Interviewer: What is the target?

Designer: A bacterial protein with a LAGLIDADG homing endonuclease domain. The site is a largely helical surface of hydrophobic side chains with charged ones around them. All structures and binding changes here are computed predictions, not laboratory measurements.

Interviewer: The target sequence is: METFSHETLDPNWVTGFSDGQASFTYSRSGKQLALYFAIKLPAIDHAILEGIRASFGVGKIYDVKARAPTARTGATKTASYYRVTHREDLLRIVAHFDEFPLMTAKQRIYEIWRLMVLMKSQFRRPDRAALDELADSLSSRVGRNQSSR

The starting minibinder is: ESYSFNFKVSQEFLKAFITAAKALVELLEDSGKSSYGGISKEEALKLAREKLEEFEGFSEEPEKKKETSEEFNEKVQIVAASFMELLEIVLEGQ

Modelled complex:
């Protein structure tokens, strides 16, 4: 029961907004590679993230709230973040952008990211240590015989 | 074998690898960056094009030539692991 049609965003609008504002990210955190889809906006735009979450049907929104000034700091700026991180939920993101493709150079990043999502959803990575080792060496010199195949 | 992925090769996976390899080639062609993790742009581009050709070749093989599916899977997994190494080099240096 889907619904909410007057509050549901046009899927083409969601793609256009994502072209400008979304990240198809993977990042290394220690020895783990993380995949996620994310949108960060000023907190005054929080409501559009609720619409985006409703359109995808997955994901979480959190705010970094403005804090009152303290003896040491002034008020802080607030932001709202929408993130999708769970593997099954990322497949819903893939389904959306496969149907409503991006129109900028970001489409290339999406296609690479999409491959990574599909790999995680279909199998384990038995050579995680090798991927982690490569990630550890990326910052300056890779000069390894990684093509040792 | 230095790297292995525990997955079963499918046409959907081969299409995804081909699409990603094409995207990587285009990203490198348009890049103003001259090197990636110690390899030159030209070397990275050569490797990306080689991986694309290999994936396209795997996708074009007849089903009967895929009858020794374990050997075929192993060949695909080796190329896929090498491609993932290249992706990590190109993307993580950002």
């Amino acid at each position: 029961m889907e619904t909410f049609s007057h509050e549901t965003l046009d899927p083409n609008w969601v793609t256009g907004f994502s072209d400008g504002q979304a990240s198809f990210t993977y990042s290394r955190s220690g020895k783990q590679l993380a995949l996620y889809f994310a949108i960060k906006l000023p907190a005054i735009d929080h409501a559009i993230l609720e619409g985006i979450r409703a359109s995808f049907g997955v994901g979480k929104i959190y705010d970094v709230k403005a804090r009152a000034p303290t003896a040491r700091t002034g008020a802080t700026k607030t932001a709202s973040y929408y993130r999708v991180t769970h593997r099954e939920d990322l497949l819903r993101i893939v389904a959306h952008f496969d149907e409503f493709p991006l129109m900028t150079a970001k489409q290339r990043i999406y296609e690479i990211w999409r491959l990574m999502v599909l790999m995680k959803s279909q199998f384990r990575r038995p050579d995680r240590a090798a991927l982690d080792e490569l990630a550890d060496s990326l910052s300056s010199r890779v000069g390894r015989n990684q093509s040792s195949r | 074998e230095s790297y292995s992925f525990n997955f079963k090769v499918s046409q959907e996976f081969l299409k995804a690898f081909i699409t990603a390899a094409k995207a990587l080639v285009e990203l490198l062609e348009d890049s103003g960056k001259s090197s990636y993790g110690g390899i030159s742009k030209e070397e990275a581009l050569k490797l990306a094009r080689e991986k694309l050709e290999e994936f396209e070749g795997f996708s074009e093989e007849p089903e009967k030539k895929k009858e020794t599916s374990e050997e075929f899977n192993e060949k695909v997994q080796i190329v896929a692991a090498s491609f993932m190494e290249l992706l990590e080099i190109v993307l993580e240096g950002q």

What does the binder mutation Ala20Phe do?

Designer: It is predicted to weaken binding sharply. Ala20, in the binder's first helix, sits against the target's Ile112 and Leu115. The mutant has no reliable pose, suggesting there is no room for a ring.

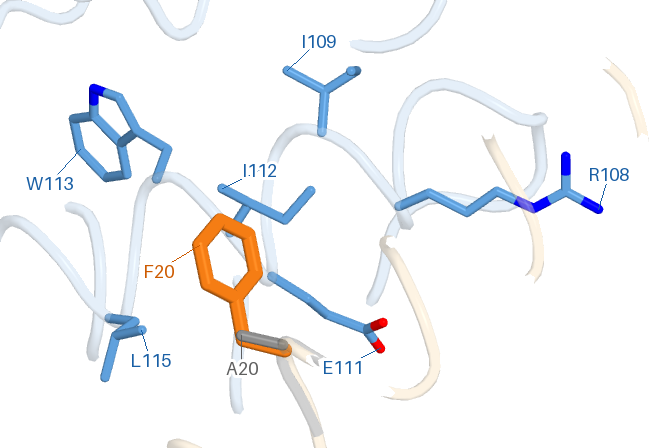
Ala20Phe overlaid on the earlier pose near target Ile112 and Leu115, with the old side chain gray, the new one orange and target residues blue. These views use one predicted model apiece and draw its polar contacts as dashes; a bond that most other predictions lack is treated as absent in the text.

Interviewer: And Ala23Glu, a turn further along?

Designer: That ranks far lower. Ala23 nestles against the target's Arg108 and Ile112, and with glutamate the placement becomes uncertain. Despite the nearby arginine, this spot probably cannot accommodate a longer, charged group.

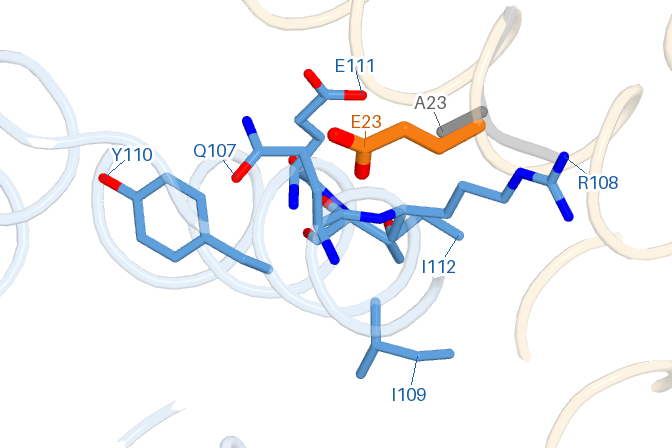
Ala23Glu overlaid on the earlier pose near target Arg108, Glu111 and Ile112.

Interviewer: What about Phe13Met/Leu24Ala?

Designer: Predicted binding is improved, and this becomes the current lead. In the first helix, Phe13 lay against the target's Leu118, Met119, Gln122 and Phe123, whereas methionine only grazes Gln122. Shortening Leu24 leaves little contact with target Ile112.

The binder shifts: its Leu27 gains Arg108 and its Leu91 gains Ile112, while its Ala20 leaves Ile112 and its Asp30 loses a salt bridge to Arg108. Less bulk may let the helices settle better, but neither mutation can be credited alone.

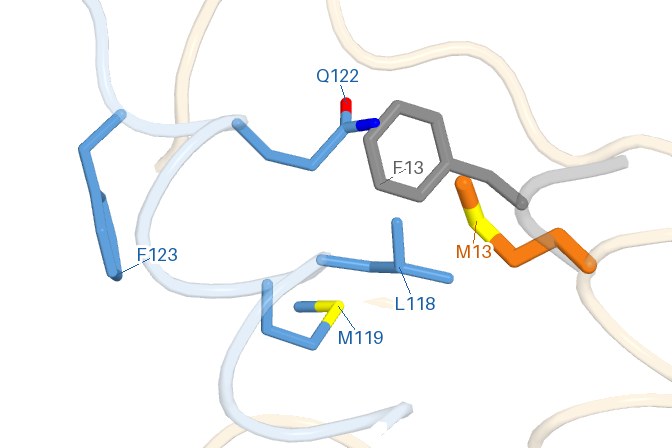
Phe13Met beside target Leu118, Met119, Gln122 and Phe123.

Interviewer: What happens with Glu1Gln?

Designer: Predicted binding is essentially unchanged. Neither residue at the binder's tip holds a steady target contact in this comparison. The pose moves and binder Asn6 leaves target Arg124, at no evident cost.

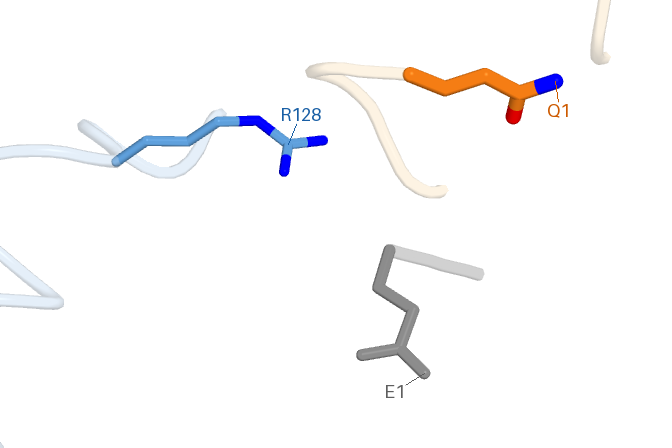
Glu1Gln near target Arg128, with the old binder overlaid on the new pose.

Interviewer: And Phe83Tyr?

Designer: It is expected to hurt badly. Phe83, in the third helix, rests on the target's Leu115, and the mutant yields no dependable pose. The added hydroxyl may be crowded, or buried without a hydrogen-bond partner.

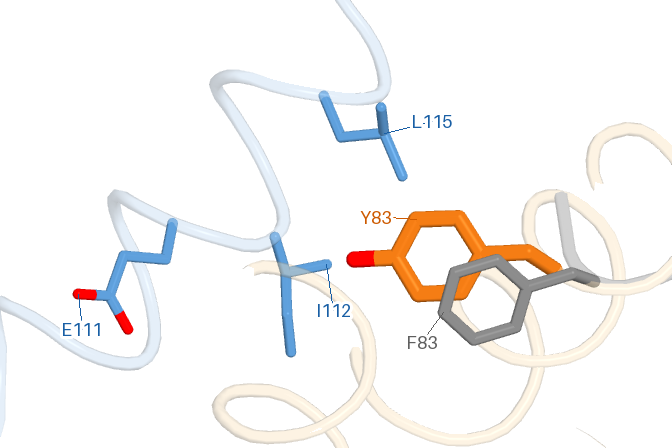
Phe83Tyr overlaid on the earlier pose near target Glu111, Ile112 and Leu115.

Interviewer: How does Ala16Asp fare?

Designer: It is predicted to strengthen binding and becomes the current lead. Ala16, in the first helix, only brushed the target's Arg114 and Leu115. Aspartate forms a salt bridge with Arg114, the likely source of the gain. Binder Ile78 also picks up target Leu138.

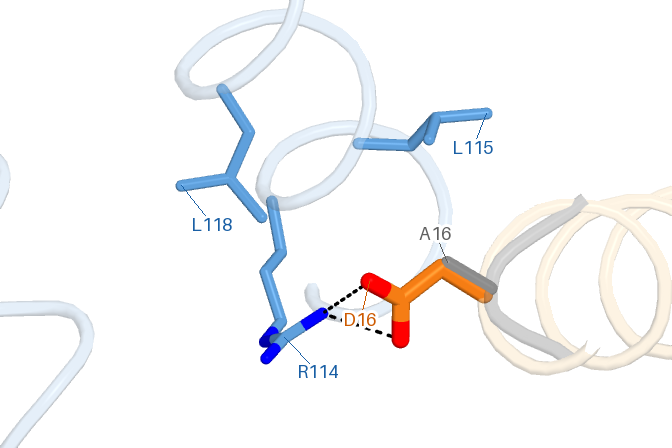
Ala16Asp near target Arg114, Leu115 and Leu118, with the old binder overlaid on the new pose.

Interviewer: What about Ser2Asp/Leu87Val?

Designer: It ranks about level, so the current lead stays. Ser2, in the opening loop, had no stable contact, and aspartate merely skims target residues including Arg28, Lys31 and Lys120. In the third helix, Leu87 touched the target's Ile112 and Met116, while valine keeps only Ile112. The pose shifts, and binder Ile78 loses Leu134 and Leu138. The mutations could be harmless or could offset each other.

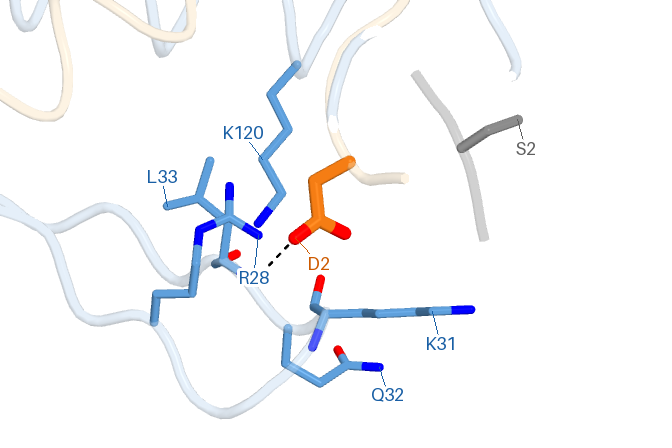
Ser2Asp near target Arg28, Lys31 and Lys120, with the old binder overlaid on the new pose.

Interviewer: And Glu26Met?

Designer: Predicted binding is greatly reduced. Glu26, in the first helix, both lies along the target's Arg108 and forms a salt bridge with it. The mutant cannot be placed with confidence. Methionine offers similar length without charge, so the charge probably matters.

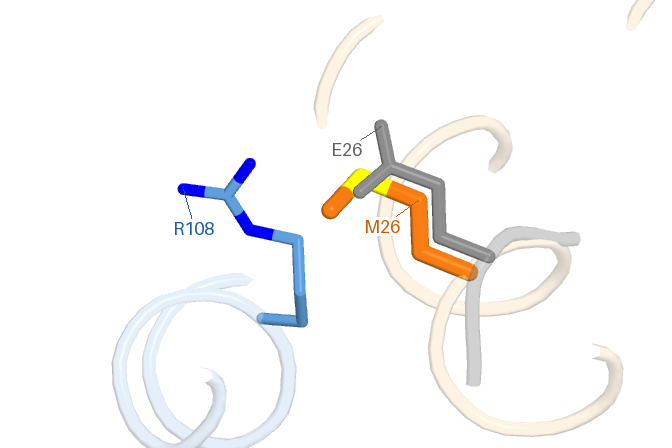
Glu26Met overlaid on the earlier pose beside target Arg108.

Interviewer: What does Ser4Gln do?

Designer: It ranks much the same and is not kept. Ser4, in the opening loop, lightly touched the target's Gln122, Phe123 and Arg124. Gln4 hydrogen-bonds to Arg124, but backbone to backbone, which needs no particular side chain. Meanwhile the binder moves, and its Ile78 leaves Leu134 and Leu138.

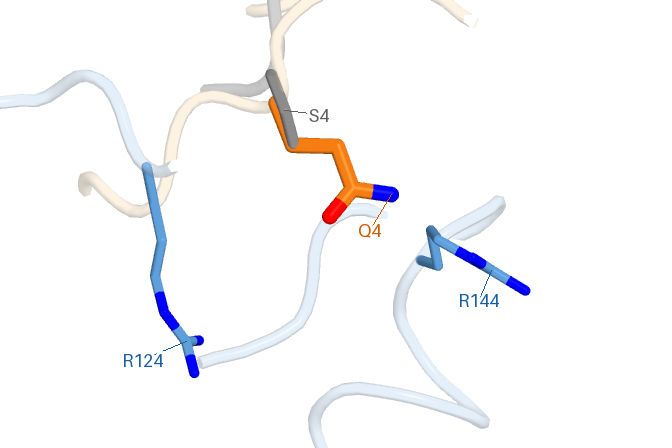
Ser4Gln near target Arg124 and Arg144, with the old binder overlaid on the new pose.

Interviewer: And its neighbor, Tyr3Phe?

Designer: Predicted binding holds steady, leaving the current lead in place. The ring trades the target's Phe123 for Ala130 and Leu134 in a shifted pose, while binder Ile78 loses Leu134. The loop seems to have comparable resting places.

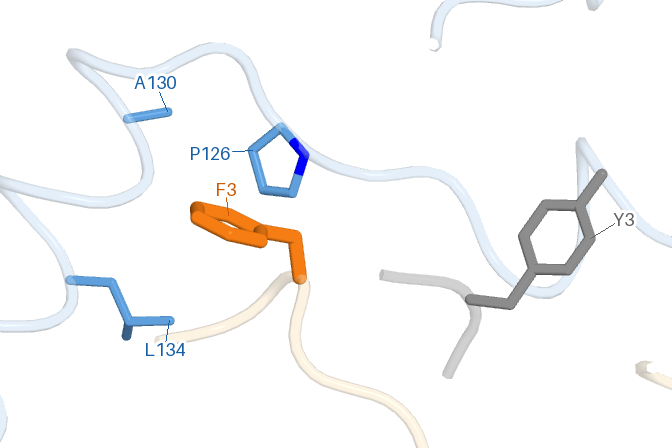
Tyr3Phe near target Pro126, Ala130 and Leu134, with the old binder overlaid on the new pose.

Interviewer: How about Ala20Gly/Glu88Ala?

Designer: That ranks worse. Glycine loosens Ala20's contact with target Leu115. Glu88, in the third helix, had a salt bridge to the target's Arg28 and lay against Leu33 and Met116; alanine loses the bridge and scarcely reaches the others. As the pose shifts, binder Met84 gains Lys120 and Leu87 gains Leu115, but Phe7 loses Met119. Either mutation could be responsible.

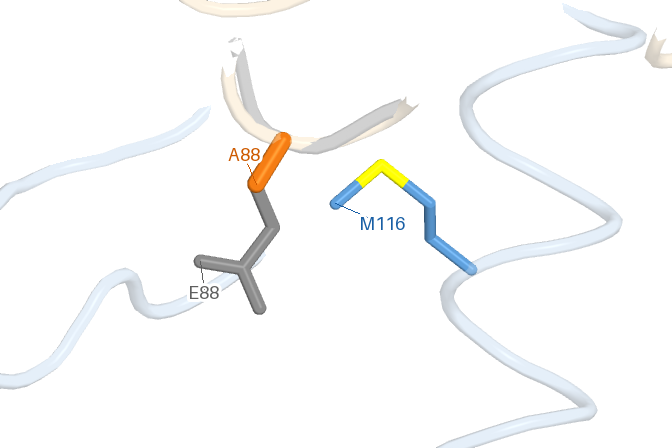
Glu88Ala beside target Met116, with the old binder overlaid on the new pose.

Interviewer: And Ala23Gly/Ile78Leu?

Designer: It is expected to hurt. Without its methyl group, position 23 only grazes the target's Arg108, Glu111 and Ile112, and glycine may also destabilize the helix. In the third helix, leucine loses Ile78's contacts with target Leu134 and Leu138. Other mutants lose those without a net penalty, which points tentatively to the glycine, though neither mutation is isolated.

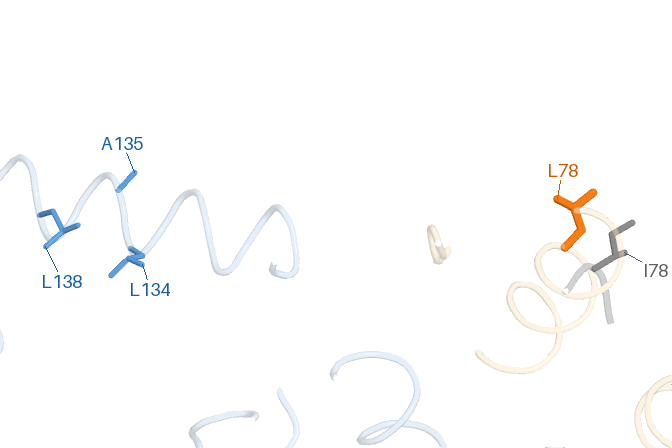
Ile78Leu near target Leu134, Ala135 and Leu138.

Interviewer: What about Tyr3Glu?

Designer: Predicted binding hardly moves, and the current lead stands. Glutamate gives up the contact with target Phe123 and finds no lasting replacement. Together with Tyr3Phe, this suggests the ring contributes little.

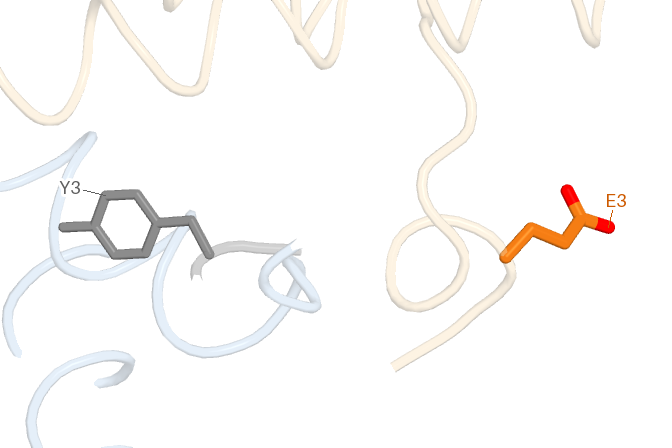
Tyr3Glu with the old binder overlaid on the new pose and no target residue close enough to draw.

Interviewer: And Leu27Ala?

Designer: It ranks much lower. Leu27, in the first helix, covers the target's Arg108 and Ile109, whereas alanine barely reaches Arg108. The binder shifts and its Ile78 loses Leu138. Leucine's hydrophobic bulk probably secures this end of the helix.

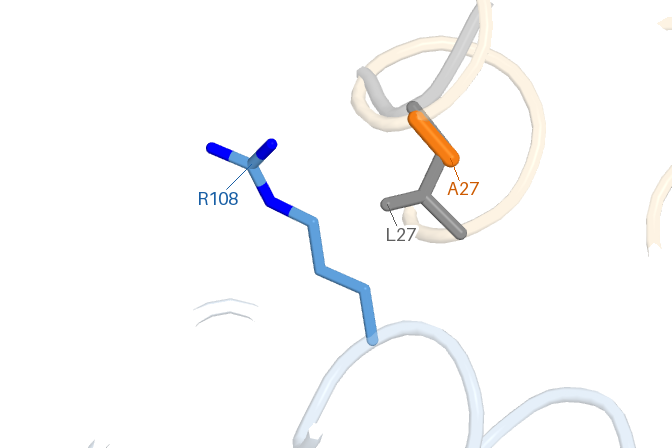
Leu27Ala beside target Arg108, with the old binder overlaid on the new pose.

Interviewer: What does Leu87Tyr do?

Designer: It is predicted to weaken binding substantially. Tyrosine keeps the target's Ile112 and Met116 and adds Leu115, while the pose changes and binder Ile78 loses Leu134. Those contacts alone don't explain the drop. Since valine was tolerated alongside Ser2Asp, the large, polar-tipped ring may simply fit poorly.

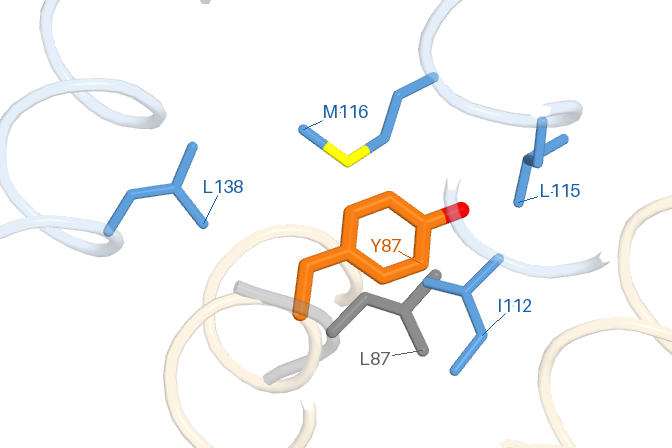
Leu87Tyr near target Ile112, Leu115 and Met116, with the old binder overlaid on the new pose.

Interviewer: And Asp16Lys?

Designer: That ranks far worse. Lysine touches the target's Leu118 but replaces the salt bridge with a positive charge beside Arg114. The binder shifts, its Leu27 gaining Ile112 while its Ala23 loses Ile112 and its Ile78 loses Leu138. Repulsion is the likely cause, consistent with aspartate outranking alanine here.

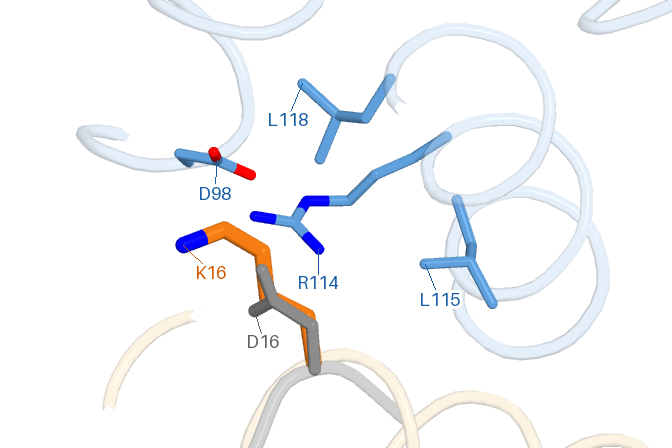
Asp16Lys near target Arg114, Leu115 and Leu118.

Interviewer: Which design comes out best?

Designer: The one carrying Phe13Met/Ala16Asp/Leu24Ala, which ranks far above the start and has a confidently predicted interface. Its sequence is: ESYSFNFKVSQEMLKDFITAAKAAVELLEDSGKSSYGGISKEEALKLAREKLEEFEGFSEEPEKKKETSEEFNEKVQIVAASFMELLEIVLEGQ

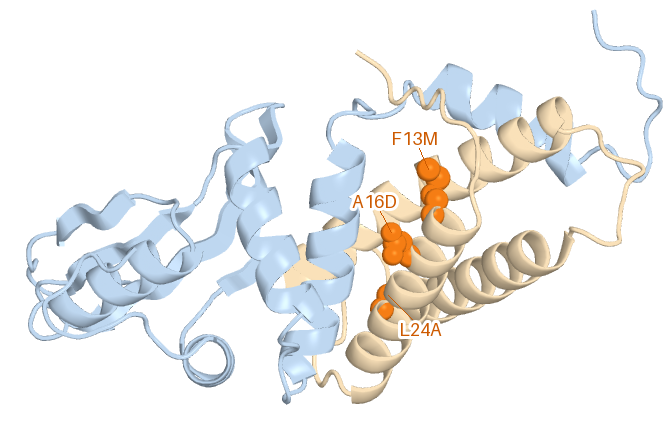
The final complex, with the target pale blue, the binder pale orange and side chains that differ from the start as orange spheres.

Interviewer: So what does this target want from a binder?

Designer: The predictions favor closely fitted hydrophobic side chains over the target's Ile109, Ile112, Leu115, Met116 and Met119. On the binder, that means alanines at 20 and 23, leucine at 27, phenylalanine at 83 and an aliphatic residue at 87, with Phe17 and Met84 also in contact. The smaller Met13 and Ala24 are favored as a pair.

Around that patch, the predictions favor acids facing the target's arginines: Asp16 to Arg114, Glu26 to Arg108 and, less certainly, Glu88 to Arg28. The binder's first four positions look tolerant. Avoid a ring at 20, glutamate at 23, tyrosine at 83 or 87, a positive charge at 16, removing the charge at 26 or trimming Leu27, and be wary of glycine at 20 or 23.